# Designing a minibinder against a thioesterase domain-containing protein

The binder covers a patch of strands and a short loop on a thioesterase domain-containing protein from the Terrabacteria group. This surface mixes charged side chains with leucines, a proline and accessible backbone.

Target sequence: MEETKLTGAAEDVARKREAQGLNHTLGVKFTKIEPGLVEAVMPITPAILQPFGFVHGGATIALLESVASAGGEFACDLETEQPFGVHVDIRHKKSGKVGSVRGVARLTERVPSTKAGYKLMWDVAAYDDDGDIMSDGVIVVKVVPKDYLAQKEAERGR

Starting 65-residue minibinder: NDDDEVRERLYHVRHRGKNYLVSVVTRTSPDGTVTLKFTAAHADGPVSPDDFKAVSAEALRQLLA

Computed backbone of the complex, before any changes:
């Protein structure tokens, strides 16, 4: 089956997040960024194995945070809004030793916040090369107006 | 109305080879009256009226299940 190449805003989100930091270190590559749906792959390398030779659960969580965070960024207007992760609830069910891990984030709910902004509820799952679920759960991305953040910074600097 | 409970749920609907994100906003008034508002999006531009009807119907089915 055909896969659509990332273009436009989706490509900008993917390239920025792949080029630096933990995503770069883990080799995370985004394969899909659409409204409410993000997918990425992470190679299983010696650097992400825990001492018994299985994929470190923390690396899997980092992949899932990456897909949810990219989804949050794609869903908001970066000119006026700032997304960031605020909650991670992940269960590990199966691990792996070789191949790759595919992470998927699916947006399920948008909840207004009591002070400012809103929360995006992401159902997340990590799959092995056989298509079996390795881990799943929920990651919450909060989106906050930049004006609100600037106001809070000014209040602290007074 | 400020007294209404508002909840936005997002449904993922595959239709004619495309993935749609269907937003369903449920508004419940204090007297129990419920209204629904549907919107739909996908990666490749505007959603046709026929596709909108189809994916909204599937989202409603998922909401009611």
């Amino acid at each position: 089956m055909e896969e659509t190449k990332l273009t436009g805003a989706a490509e900008d989100v993917a390239r920025k997040r792949e080029a630096q930091g933990l995503n770069h270190t883990l080799g995370v590559k985004f394969t899909k960024i659409e409204p409410g749906l993000v997918e990425a792959v992470m190679p299983i390398t010696p650097a992400i194995l825990q001492p018994f030779g299985f994929v470190h659960g923390g690396a899997t969580i980092a992949l899932l945070e990456s897909v949810a965070s990219a989804g949050g960024e794609f869903a908001c207007d970066l000119e006026t809004e700032q997304p960031f992760g605020v909650h991670v609830d992940i269960r590990h069910k199966k691990s792996g030793k070789v191949g790759s891990v595919r992470g998927v984030a699916r947006l399920t709910e948008r909840v207004p916040s009591t002070k400012a902004g809103y929360k995006l509820m992401w159902d997340v799952a990590a799959y092995d090369d056989d298509g079996d679920i390795m881990s799943d759960g929920v990651i919450v991305v909060k989106v906050v107006p930049k004006d609100y953040l600037a106001q809070k910074e000014a209040e602290r600097g007074r | 109305n400020d007294d209404d409970e508002v909840r936005e749920r997002l449904y993922h609907v595959r239709h004619r080879g495309k993935n749609y994100l269907v937003s369903v906003v449920t508004r419940t008034s204090p007297d129990g009256t419920v209204t629904l508002k549907f919107t739909a999006a996908h990666a490749d531009g505007p959603v046709s009226p026929d596709d909108f009807k189809a994916v909204s119907a599937e989202a409603l089915r998922q909401l009611l299940a």

All structures and outcomes here are computed predictions, untested by experiment. Each step applies one or more swaps to the incumbent, the best design so far. Swaps always name binder residues.

## Step 1: R7Y/E8R/L10W/L21N

Q: The binder's R7 forms a salt bridge with target E109, its E8 and L10 make backbone hydrogen bonds with target R110 and T108, and its L21 rests against target P35 and G36. Weaker or stronger: the binder with R7Y/E8R/L10W/L21N?

A: Far weaker in the prediction, with no reliable placement on the target. The lost salt bridge or a positive charge beside target R110 may contribute, but no swap is isolated.

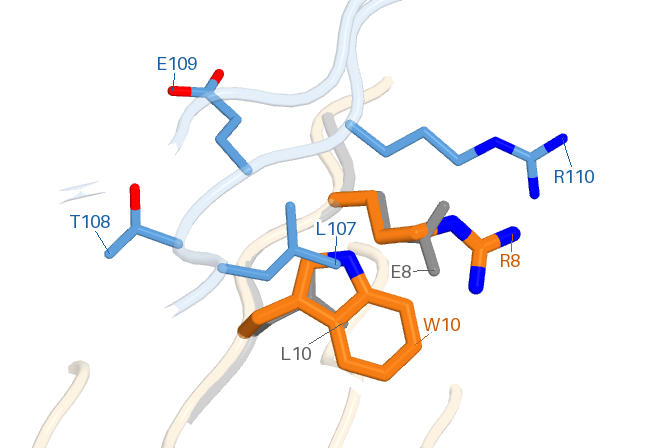
L10W and E8R are overlaid on the earlier pose near target L107 to R110, with old side chains gray, new ones orange and target residues blue. Dashes in these pictures mark polar contacts in a single prediction; the description keeps to bonds found in a majority of the models.

## Step 2: E8Q/L10H/H12W/H42W

Q: Binder E8 and L10 line the target strand, while binder H12 hydrogen-bonds to the backbone of target L107 and binder H42 grazes target P35. Would E8Q/L10H/H12W/H42W strengthen the grip?

A: No, the predicted grip weakens greatly, and no clear complex emerges. A more polar residue at position 10 or a bulkier one at 12 could fit poorly.

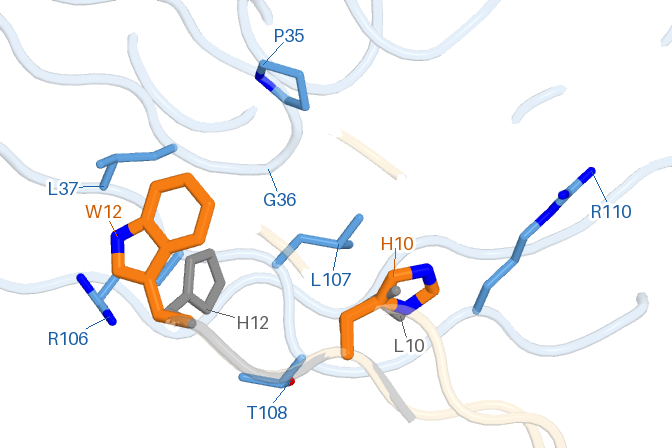
L10H and H12W are overlaid on the earlier pose near target G36 and R106 to T108.

## Step 3: E8H

Q: In the binder's first strand, E8 lies against target R110 and pairs with its backbone. Assuming the E8H variant were built, would it beat the incumbent?

A: Probably not; it is predicted to fall far short, without a dependable binding arrangement. Glutamate's attraction to arginine may help hold this design in place.

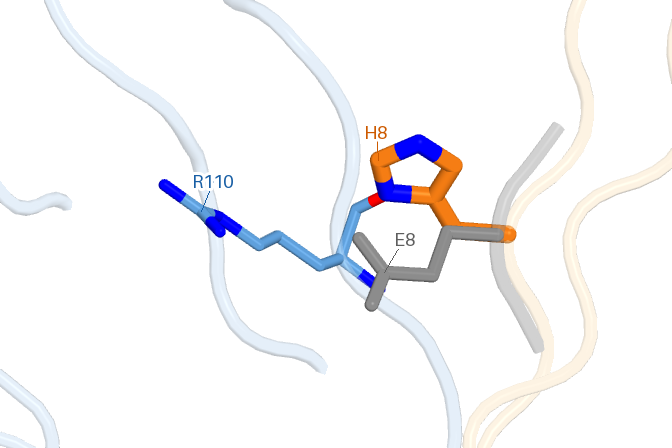
E8H is overlaid on the earlier pose beside target R110.

## Step 4: N19Q/L21F/H42Y/A43K

Q: Binder N19 touches target L37, binder L21 and, faintly, H42 meet target P35, and binder A43 sits against target E34. Weaker or stronger with N19Q/L21F/H42Y/A43K?

A: Much weaker, as modelled, and the binder's position becomes uncertain. Lysine could complement target E34, but these larger side chains may together crowd the target loop.

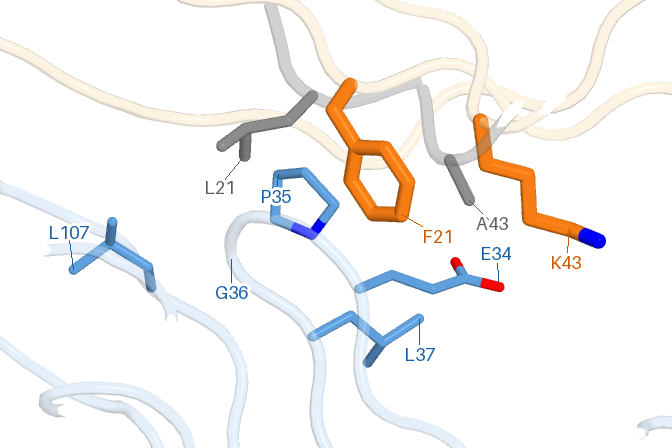
L21F and A43K appear with target E34 to L37 and L107.

## Step 5: E8K/H12Q/A41Y/H42W

Q: Binder E8 contacts target R110, and binder H12 contacts target G36, R106 and L107. Target P35 meets binder A41 and brushes binder H42. Would E8K/H12Q/A41Y/H42W tighten the hold?

A: No, computed binding drops sharply, leaving no trustworthy pose. Lysine may repel target R110, and tyrosine may not fit where alanine does.

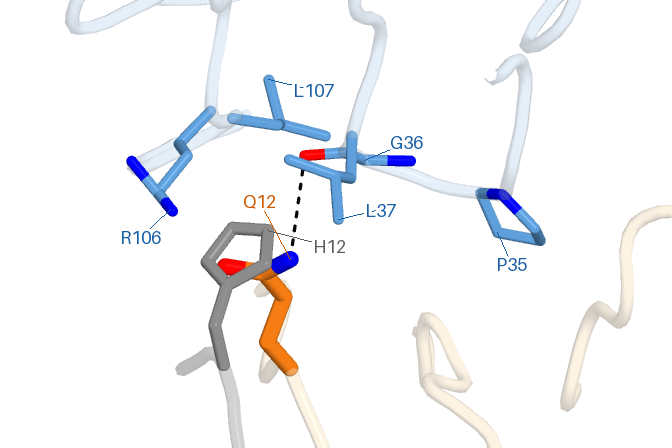
H12Q appears with target P35 to L37, R106 and L107.

## Step 6: N19R

Q: N19, in the binder's second strand, leans on target L37. If the N19R variant were built, would it outbind the incumbent?

A: Most likely, yes, according to the prediction, and it becomes the incumbent. Arginine keeps the contact with target L37, adds a salt bridge to E34 and hydrogen-bonds to the backbone of P35. Its reach and positive charge probably explain the gain.

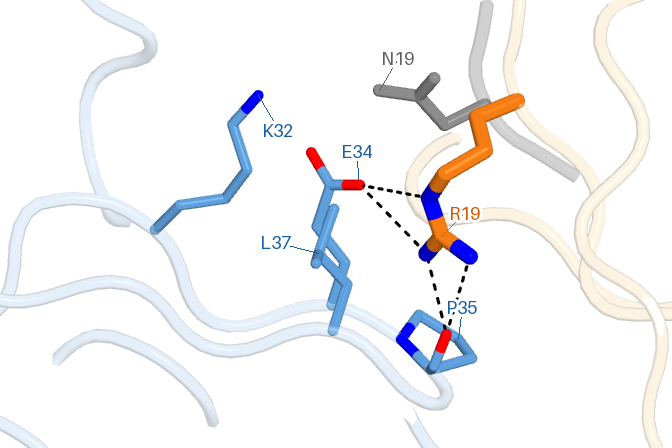
N19R appears with target K32, E34, P35 and L37.

## Step 7: E8H

Q: With R19 now in the binder, its E8 still pairs with target R110. Weaker or stronger: this binder with E8H?

A: Far weaker by prediction, with no settled placement. The added contacts on the second strand apparently cannot compensate for this change on the first.

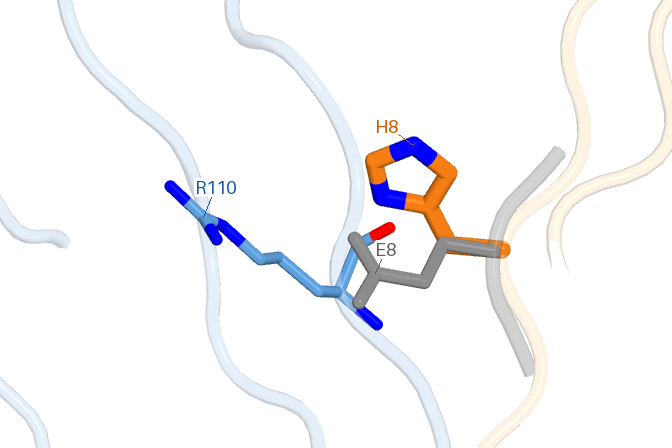
E8H is superimposed on the earlier pose next to target R110.

## Step 8: L10R/H12N/R19F/H42W

Q: Binder L10 and H12 contact the target strand around L107, binder R19 bridges to target E34, and binder H42 skims target P35. Would L10R/H12N/R19F/H42W strengthen the grip?

A: No, the modelled grip is far weaker and the complex poorly defined. Phenylalanine cannot form the salt bridge, and arginine may suit leucine's place poorly, though the effects cannot be separated.

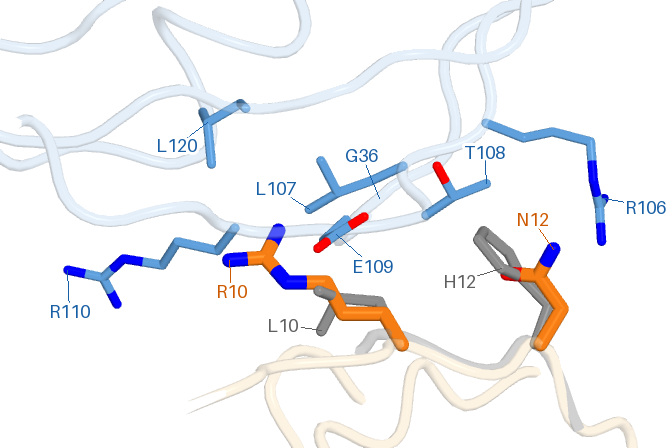
L10R and H12N are overlaid on the earlier pose near target G36, R106 to R110 and L120.

## Step 9: R19G

Q: Binder R19 reaches target E34, P35 and L37. Assuming the R19G variant were built, would it beat the incumbent?

A: Probably not; predicted binding falls far short, with no convincing pose. Glycine lacks even the side chain that asparagine lays against target L37, and its flexibility may loosen the strand.

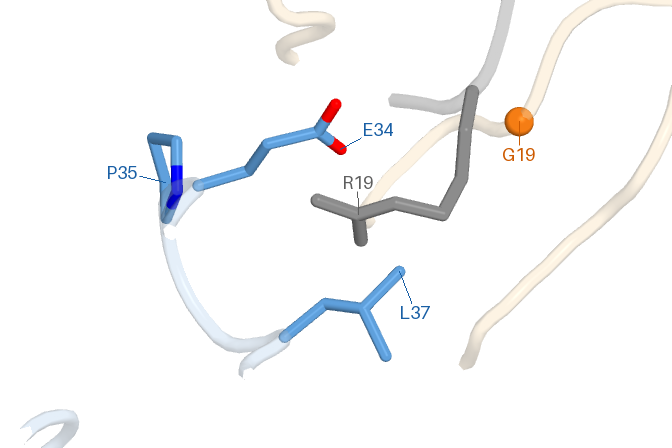
R19G appears with target E34, P35 and L37.

## Step 10: R7Q/E8D/R9P/L21Y

Q: Binder R7 and E8 engage target E109 and R110, binder R9 just reaches target T108, and binder L21 covers target P35 and G36. Weaker or stronger with R7Q/E8D/R9P/L21Y?

A: Much weaker, as computed, and the binder cannot be placed reliably. Proline tends to disrupt strands and glutamine gives up the salt bridge, so either may contribute.

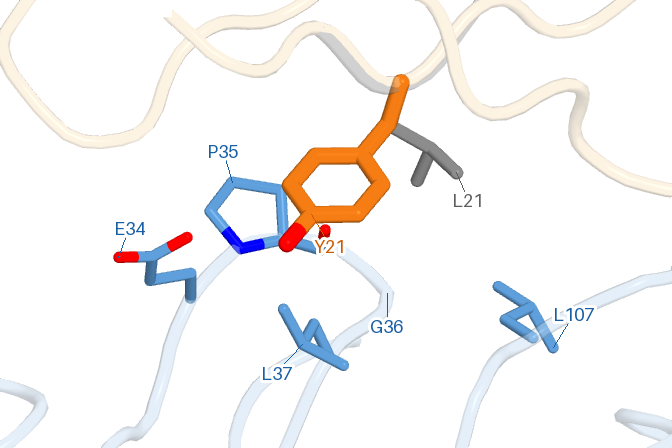
L21Y is overlaid on the earlier pose near target E34 to L37 and L107.

## Step 11: H12R

Q: Binder H12 nestles against target G36 and R106 and hydrogen-bonds to the L107 backbone. Would H12R improve the hold?

A: No, predicted binding weakens greatly, and no dependable complex results. Arginine may be too long for this spot, and target R106 may repel it.

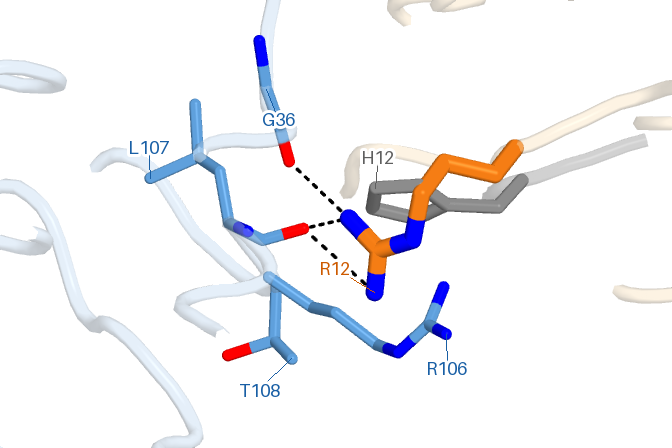
H12R appears with target G36 and R106 to T108.

## Step 12: L10F/H12N/R19N/Q62R

Q: Binder L10 spans target L107 to E109, and binder H12 and R19 bond to target L107 and E34, respectively. Q62, in the binder's helix, has no lasting target contact. Would L10F/H12N/R19N/Q62R, if built, beat the incumbent?

A: Probably not; they are predicted to be about even, so the incumbent stays. Binder F10 extends its contacts to target R110, but binder N12 retains only target R106, and binder N19 only target L37. Binder R14 also comes near the like-charged target K32. A gain at position 10 may offset losses elsewhere.

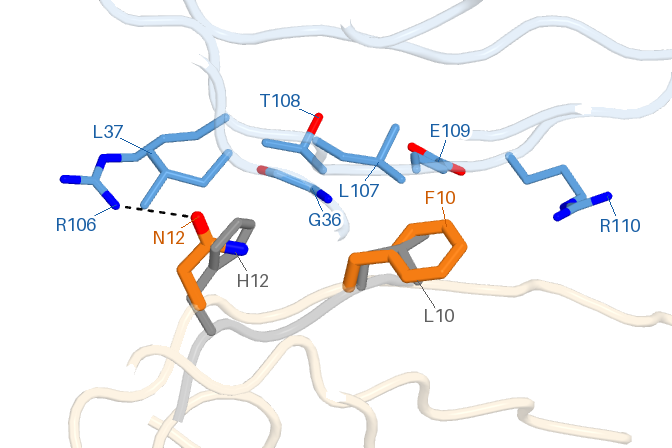
L10F and H12N appear with target G36, L37 and R106 to R110.

## Step 13: L10F

Q: Binder L10 lies across target L107, T108 and E109, pairing with the T108 backbone. Weaker or stronger: the binder with L10F alone?

A: Stronger in the prediction, so F10 joins R19 in the incumbent. Phenylalanine keeps those contacts and adds target R110, suggesting that its broad ring covers the strand better. The gain comes even though binder R19 shifts against the positive target K32 and loses its hold on target P35 and L37.

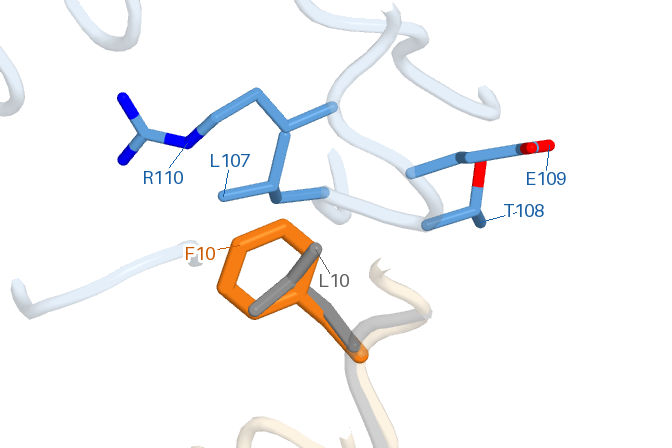
L10F appears with target L107 to R110.

## Step 14: E8H

Q: In this incumbent, E8 lies against target R110 with both a backbone hydrogen bond and a salt bridge. Would E8H strengthen the grip?

A: No, predicted binding stays roughly where it is, and the incumbent remains. Histidine loses the salt bridge but keeps the packing and backbone bond. Since the same swap is costly in steps 3 and 7, F10 probably steadies the strand enough to make the charge dispensable.

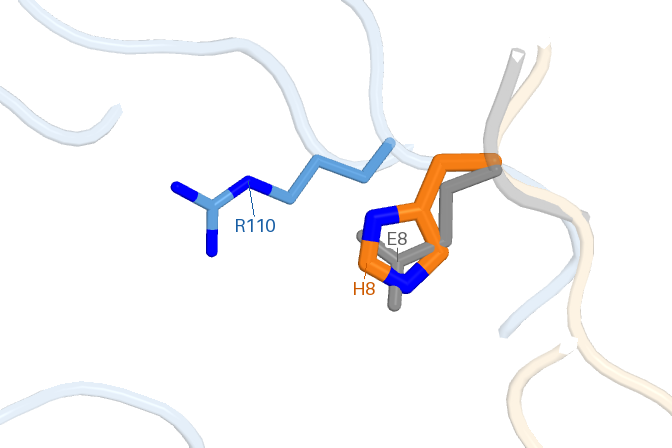
E8H appears beside target R110.

## Step 15: E8H/R9K/T28R/H42N

Q: Binder E8 pairs with target R110, binder R9 brushes target T108 and E109, and binder H42 grazes target P35. Binder T28 makes no consistent target contact. Assuming E8H/R9K/T28R/H42N were built, would it beat the incumbent?

A: Most likely, yes; predicted binding improves, and all four swaps carry forward. Binder K9 rests against target E109, and binder H8 keeps the backbone pairing. Binder R19 leaves target K32 and regains target P35 and L37, while binder R28 and N42 remain peripheral. Lysine beside glutamate plausibly helps, but no single swap can take the credit.

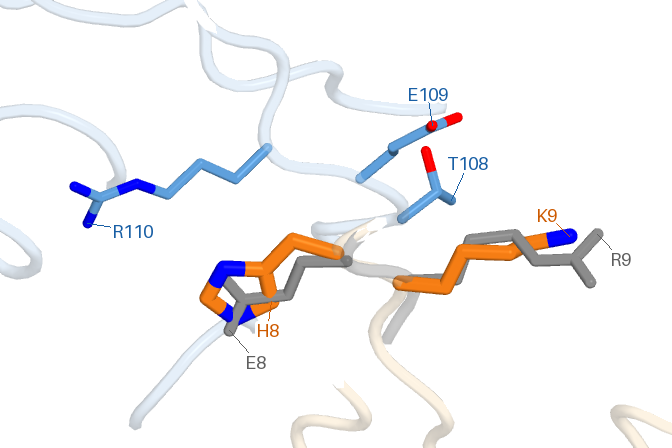
E8H and R9K appear with target T108 to R110.

## Step 16: K9A

Q: K9, in the binder's first strand, lies against target E109. Weaker or stronger with K9A?

A: Far weaker, as modelled, with no reliable pose, so K9 stays. Both arginine and lysine are tolerated here, which suggests that length or positive charge matters near target E109. Alanine may also support the strand less well.

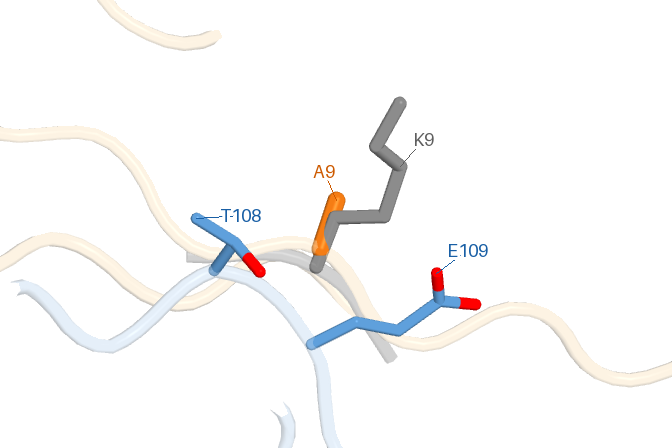
K9A is overlaid on the earlier pose near target T108 and E109.

## What this target wants

The best design comes from step 15 and carries E8H/R9K/L10F/N19R/T28R/H42N. It is predicted to bind far better than the starting design, with a confidently modelled interface.

Final sequence: NDDDEVRHKFYHVRHRGKRYLVSVVTRRSPDGTVTLKFTAANADGPVSPDDFKAVSAEALRQLLA

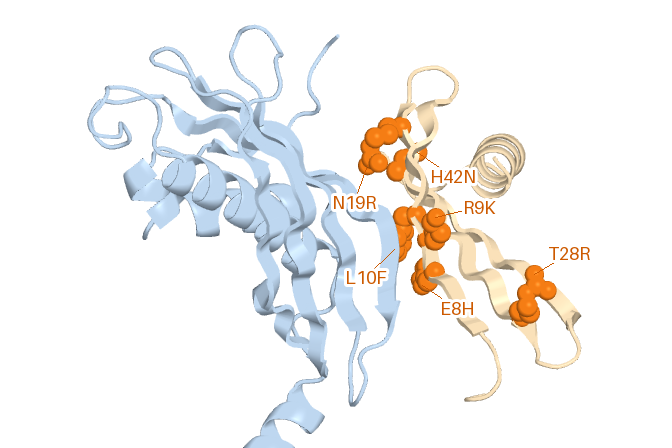
The final complex shows the target in pale blue and the binder in pale orange, with side chains that differ from the start as orange spheres.

The predictions favor a binder strand whose positions 8 and 10 pair with the backbone of target R110 and T108. Phenylalanine suits position 10 better than leucine, and with it present, position 8 accepts glutamate or histidine. Long, positive side chains at 7 and 9 meet target E109, while histidine at 12 bonds to the backbone of target L107.

Around the target loop, the predictions favor arginine at binder position 19, reaching target E34, P35 and L37. Binder L21, A41 and A43 supply nonpolar contacts, although their replacements are tested only in groups.

The clearest things to avoid are arginine at 12, glycine at 19, alanine at 9, and histidine at 8 while leucine occupies 10.